The target is an EthD family reductase from Rhodocyclales.

Target sequence: MIKVTVMYPYVFGSRFDSEYYLCRHVPMVKKLLGDDLKRIDVDFGLVVDGCMQPEFSVMGHLHFESVEAFKASFGPHADMIQGDIQNYTDLIPKLQVSEIRALV

Starting binder sequence: QPFSRAFRRTLFRFYERPGDPEEVIRQYGFFFEPFFERLEERGGELDEDATPRERRAFRRLLRARRRLRQ

Predicted structure:
């Protein structure tokens, strides 16, 4: 199992339309990827102890069986998924692909 | 399949900020690989509505991708 993490840096004054992201973008991604997307988690950064802004304001974690499964599923839909980013943010996300090794 | 204007603009925005095509390929090439494969199959030709700045950026990205794959 692997996960693709999309991380939007916290930038003061930047736009992130969380309603569009949660109600439009994420549902579209789930529909397009279907059963190949095993899980999606969306995290919003917290200010802890009132001191510091989080390094990332929003993170999306998309789970796939393998890197190959991700490529095969995402590739045909890359145009629609990545083209929709401008509709909710002007941020440029950071991206990482990780192997899930933790057992619960 | 033709690429949407929105998708092409998103990738251009990723390039424009750092301005370093090798860095863009290292950081984002994995996600944009379907785009680059399609563009290579088309001989590097973007759709007719692409701007001169976009065409220049994607030529630089393709050259960087070719160098990094060697």
């Amino acid at each position: 199992m692997i996960k693709v993490t999309v991380m939007y840096p916290y930038v003061f004054g930047s736009r992130f339309d969380s309603e569009y992201y949660l109600c439009r973008h994420v549902p579209m991604v789930k529909k397009l990827l279907g059963d190949d997307l095993k899980r999606i988690d969306v995290d919003f950064g917290l200010v802890v102890d009132g001191c510091m802004q989080p390094e990332f304001s929003v993170m999306g974690h998309l789970h796939f069986e393998s890197v190959e499964a991700f490529k095969a599923s995402f590739g045909p839909h890359a145009d629609m998924i990545q083209g929709d980013i401008q509709n909710y943010t002007d941020l440029i996300p950071k991206l990482q692909v990780s192997e899930i090794r933790a057992l619960v | 399949q033709p690429f949407s204007r929105a998708f092409r603009r998103t990738l251009f925005r990723f390039y424009e900020r750092p301005g370093d095509p090798e860095e863009v390929i290292r950081q984002y090439g994995f996600f944009f690989e379907p785009f680059f494969e399609r563009l290579e199959e088309r001989g590097g030709e973007l759709d007719e509505d692409a701007t001169p700045r976009e065409r220049r950026a994607f030529r630089r990205l393709l050259r960087a991708r070719r160098r990094l794959r060697q």

All structures and binding effects described here come from computation, not from measurement.

## Mutant 1

If F7R, F30L and E41A are applied to the binder, predicted binding stays about flat. In the starting design, our first reference, F7 on helix 1 rests against target A78, D79 and Q82. On helix 2, F30 covers target V67, F70, K71 and V97, while E41 has no lasting contact. The mutant cannot be placed reliably, so contacts cannot explain the tie.

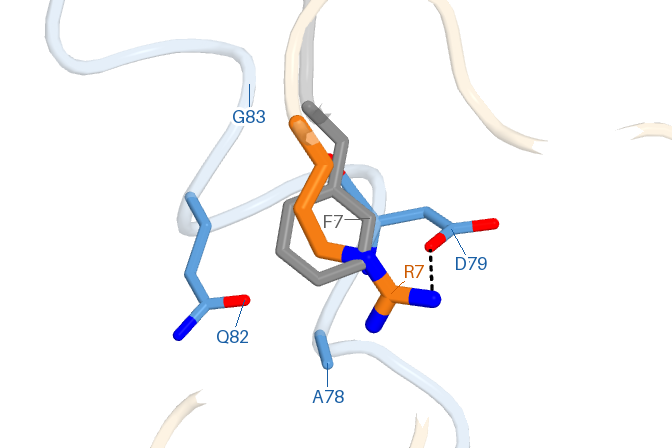
F7R near target A78, D79 and Q82, with the old side chain gray, the new one orange and target residues blue. Throughout, dashed lines are the polar contacts of just the one model drawn; the discussion ignores those that don't recur across predictions.

## Mutant 2

Owing to F31L, the modelled complex weakens. Binder F31, on helix 2, lies against target L95. The smaller leucine may fill this spot less well in the starting background, but the mutant's position is uncertain.

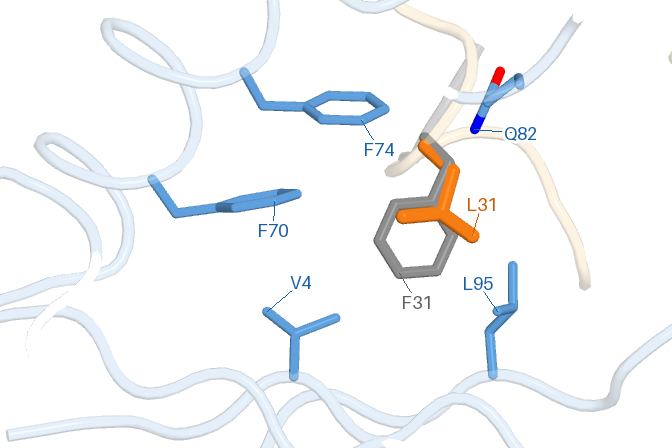
F31L overlaid on the reference pose, near target F70, F74 and L95.

## Mutant 3

The binder bearing F7I is predicted to engage the target about as tightly as the reference does. Isoleucine still meets target D79 and Q82 but misses A78, and binder T10 loses its hydrogen bond to the target Q82 backbone. New packing of binder Y28 against target I92 and P93 may compensate.

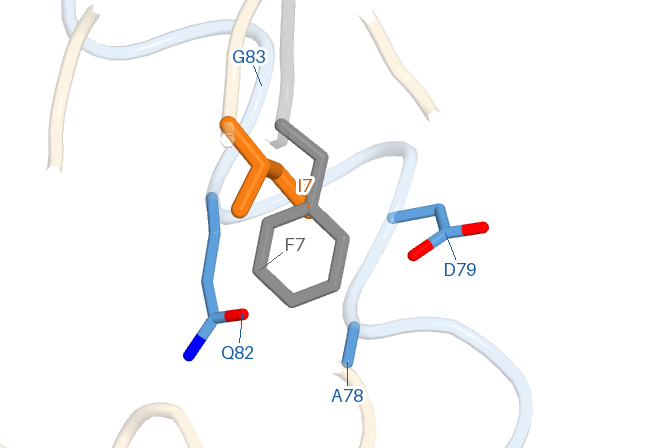
F7I near target A78, D79 and Q82.

## Mutant 4

Carrying F3L, F30N and F31V, the binder is expected to attach less firmly. F3, in the opening loop, only grazes target D79, whereas F30 and F31 cover largely nonpolar surface. A polar asparagine and a short valine plausibly suit that surface poorly, though no dependable pose emerges and no swap is isolated.

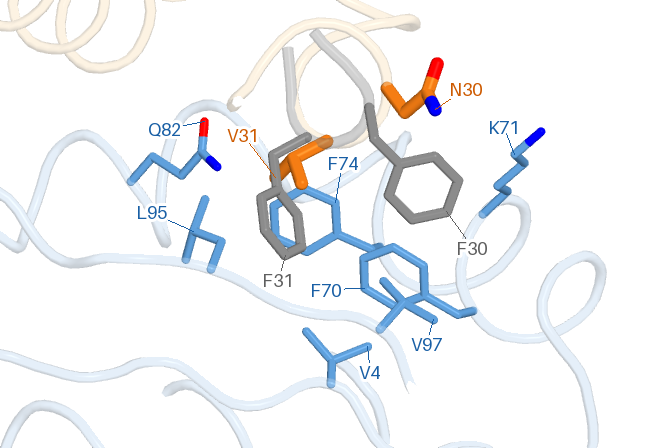
F30N and F31V overlaid on the reference pose, near target F70, K71 and L95.

## Mutant 5

Of the reference and the mutant with R13F, F14L and F32M, the better predicted binder is the reference. On helix 1, R13 hydrogen-bonds to the backbone of target D90, and F14 leans on target I92 and P93. Binder F32 touches target Q82. Phenylalanine cannot supply arginine's hydrogen bond, but with no clear pose the cause stays open.

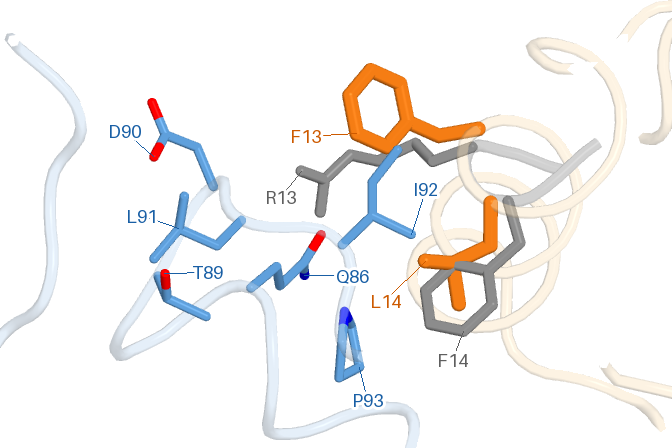
R13F and F14L near target D90, I92 and P93.

## Mutant 6

Under F7R, T10A and F30V, predicted affinity goes down. Alanine lacks the hydroxyl that binder T10 offers the target Q82 backbone, and two aromatic rings also go. Any of these swaps could matter, and the mutant's placement is too uncertain to say which.

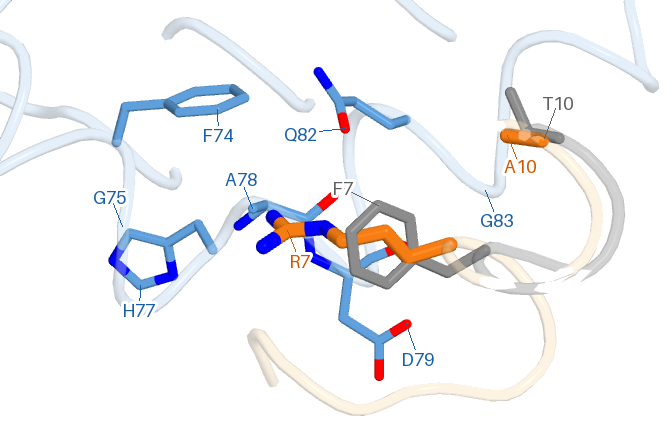
F7R and T10A overlaid on the reference pose, near target A78, D79 and Q82.

## Mutant 7

If R17A is applied, computed binding stays roughly level. Binder R17, on helix 1, lies against target I92. Alanine gives up that contact, and binder F7 slips off target A78, so neither contact seems essential here.

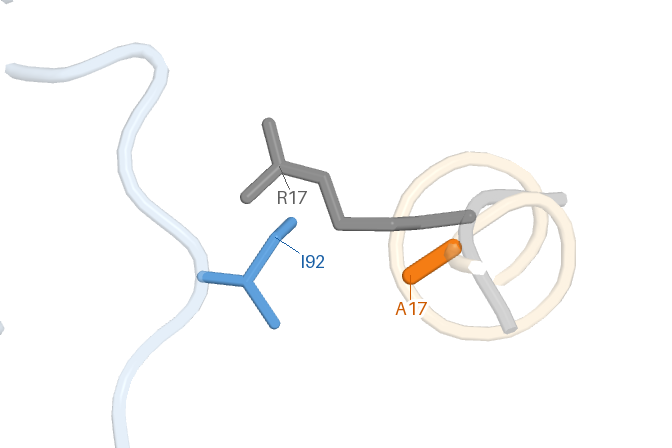
R17A near target I92.

## Mutant 8

Owing to F31T, the predicted complex weakens. Threonine puts a short, partly polar side chain where the binder's ring meets target L95. No reliable pose results, but the loss suggests that this position prefers nonpolar bulk.

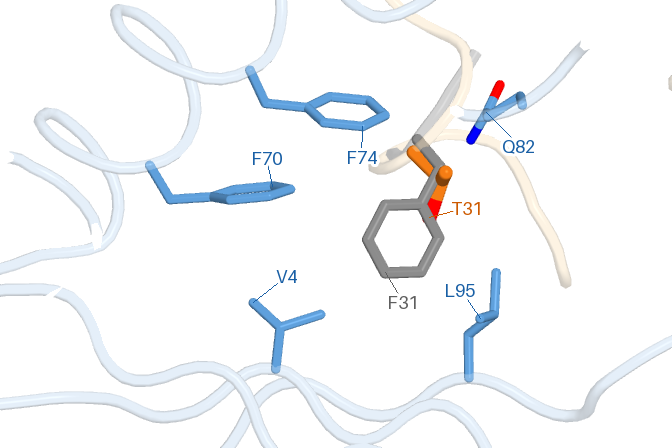
F31T overlaid on the reference pose, near target F70, F74 and L95.

## Mutant 9

The binder bearing F7Y and F30I is predicted to engage the target far more tightly than the reference does. Y7 keeps the ring against target A78, D79 and Q82, and its added hydroxyl may suit this partly polar patch. I30 retains target F70 and K71 but leaves V67 and V97. Binder Y28 gains packing on target P93, and binder F31 reaches target V6, hinting at closer seating. Neither swap can take sole credit, and both enter the new reference.

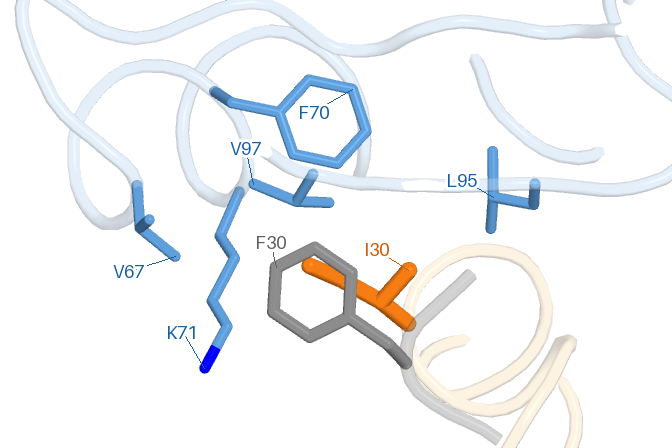
F30I near target V67, F70, K71 and V97.

## Mutant 10

Carrying Y7V, the binder is expected to attach less firmly. Valine misses target A78, and the hydrogen bonds from binder S4 to target D79 and from binder T10 to target Q82 disappear, despite new contacts at binder F31. Isoleucine also misses A78 yet ties in the starting background, so that contact alone is an unlikely explanation. Tyrosine may help hold the neighboring hydrogen bonds in place.

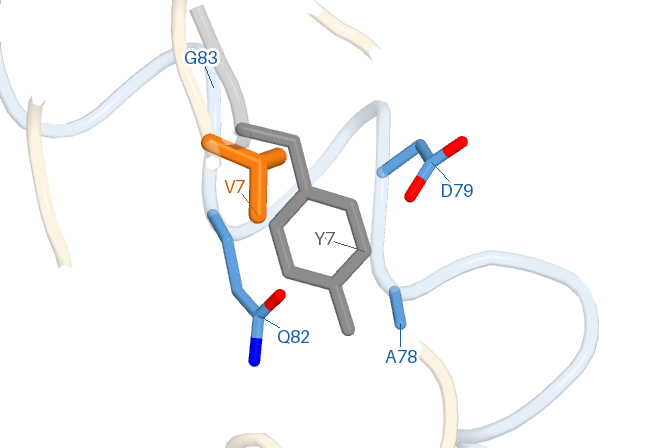
Y7V near target A78, D79 and Q82.

## Mutant 11

Between the reference and the mutant with S4E and I30L, the reference is by far the better predicted binder. S4, in the binder's opening loop, hydrogen-bonds to target D79, which glutamate could repel. Leucine also reshapes the side chain facing target F70 and K71. Without a trustworthy pose, the two effects remain guesses.

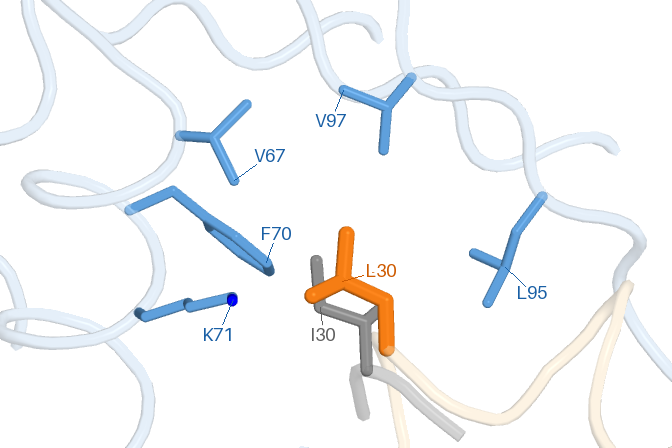
I30L near target F70 and K71.

## Mutant 12

Under Q27T and Y28M, predicted affinity drops. On helix 2, Q27 only brushes target K94 and L95, and threonine makes no lasting contact. Y28 lies against target P93 and hydrogen-bonds to its backbone, whereas methionine merely skims P93 and L95. Binder F31 also loses target V4, F70 and F74, suggesting that Y28 helps seat the helix, though the swaps are not separated.

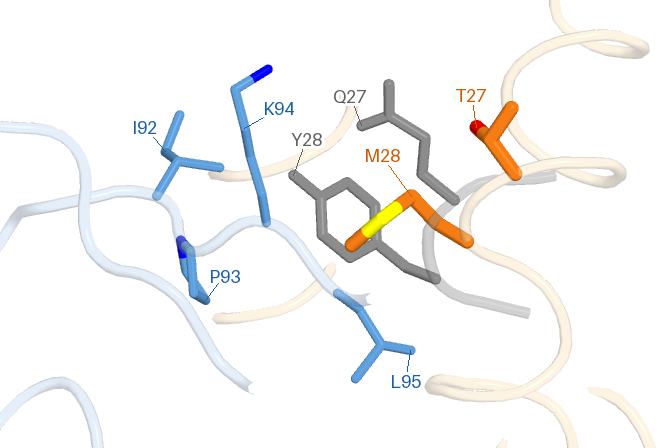
Q27T and Y28M near target P93, K94 and L95.

## Mutant 13

If F3P is applied, predicted binding goes up. In the reference, F3 has no stable contact, and proline only grazes target D79, so contacts explain little. Proline restricts the backbone and may steady the loop beside binder S4. F3P joins the reference.

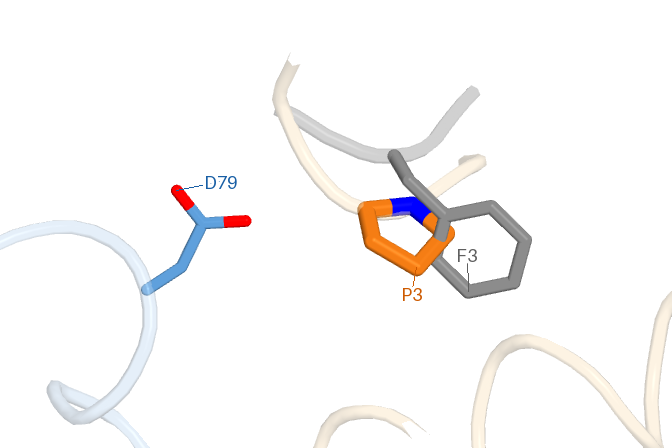
F3P near target D79.

## Mutant 14

Owing to R13M, R17K and P18V, all on helix 1, the modelled complex weakens sharply. In the reference, R13 rests on target D90 and I92, while R17 and P18 make no persistent contact. The mutant has no reliable placement, leaving this large loss unexplained.

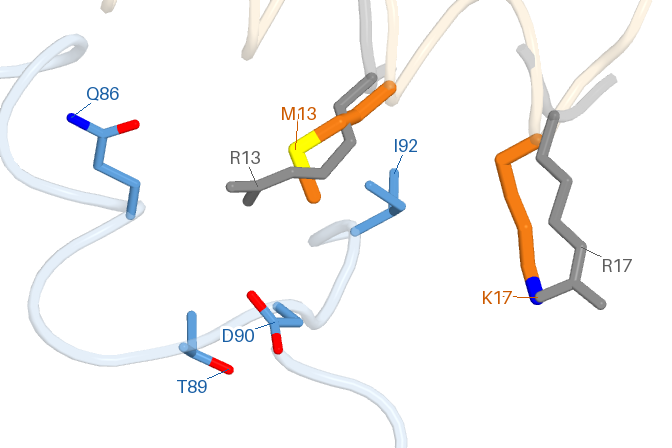
R13M and R17K overlaid on the reference pose, near target D90 and I92.

## Mutant 15

The binder bearing R13M, Q27K and F31L is predicted to engage the target about as tightly as the reference does. M13 only brushes the target around D90 and I92. L31 keeps target F74, Q82 and L95 but gives up V4, V6 and F70. Binder R9 gains a backbone hydrogen bond with target Q86, while binder K27 sits near target K94, where repulsion may offset any gain.

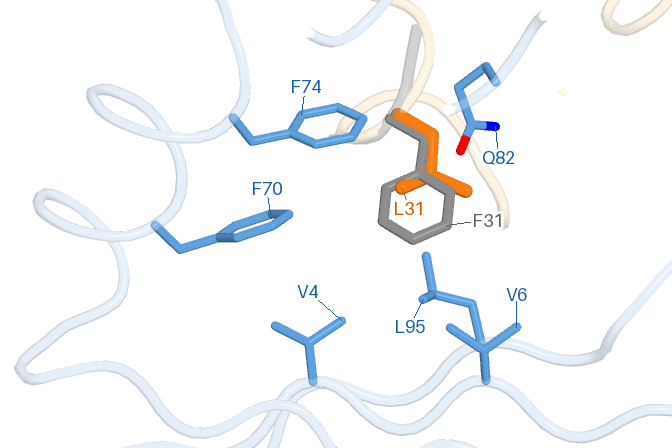
F31L near target F70, F74, Q82 and L95.

## Mutant 16

Carrying F31G, the binder is expected to attach less firmly. Glycine removes the side chain that spans target V4, V6, F70, F74, Q82 and L95, leaving only faint contact with F74 and Q82. Binder Y28 also loses its hydrogen bond to target P93. An unfilled pocket and a more flexible helix are plausible causes.

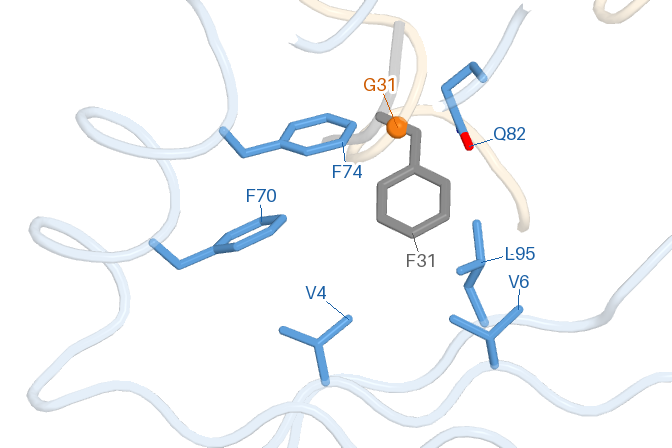
F31G near target V4, V6, F70, F74, Q82 and L95.

## Mutant 17

Of the reference and the mutant with R13M, P18V and F31L, the mutant is by far the better predicted binder. M13 settles against target Q86, D90 and I92, V18 just reaches target I92, and L31 holds target F74, Q82 and L95. Binder R9 adds a backbone hydrogen bond with target Q86, and binder T10 gains packing on target Q82 and I85.

Compared with mutant 15, this one has V18 and keeps Q27, so the advantage could come from replacing proline, avoiding the lysine, or both. F31L alone lowers predicted binding in the starting design, so its effect probably depends on its neighbors. All three swaps are kept.

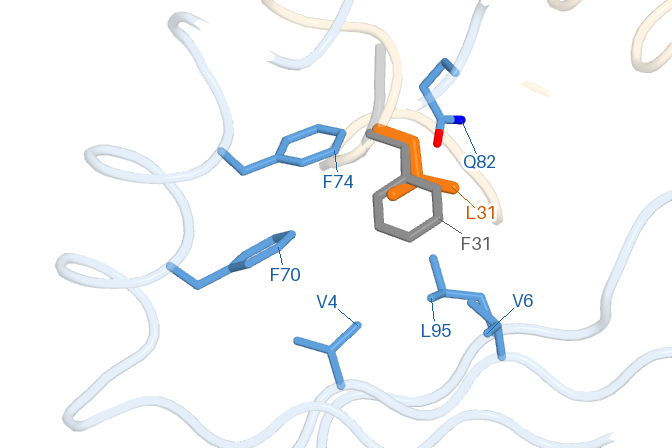
F31L near target F74, Q82 and L95.

## What the predictions favor

Mutant 17 is the best design overall. It carries F3P, F7Y, R13M, P18V, F30I and F31L, has a confidently modelled interface, and is predicted to bind far better than the start.

Final binder sequence: QPPSRAYRRTLFMFYERVGDPEEVIRQYGILFEPFFERLEERGGELDEDATPRERRAFRRLLRARRRLRQ

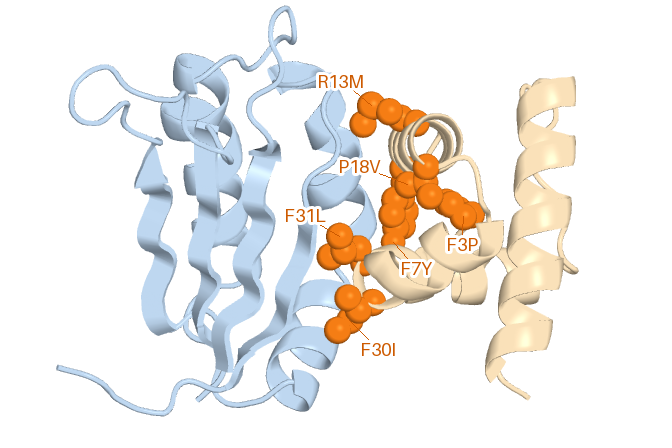
The final complex, with the target pale blue, the binder pale orange and side chains that differ from the start as orange spheres.

Around target A78, D79 and Q82, the predictions favor tyrosine at binder position 7, flanked by the small hydrogen-bonding side chains of S4 and T10, with proline at 3. Binder R38 adds a salt bridge to target D79, though it is never varied.

Along the target loop from D90 to P93, they favor nonpolar packing from binder M13 and F14, with binder R17 and Y28 hydrogen-bonding to the target backbone. Toward target F70, F74 and L95, they favor substantial hydrophobic side chains: isoleucine at binder position 30, and phenylalanine or, alongside M13 and V18, leucine at 31.

The predictions argue against glycine or threonine at binder position 31 and valine at 7. More tentatively, since the evidence comes from combined swaps, they discourage removing the Y28 ring, placing an acid near target D79, or placing a positive charge beside target K94.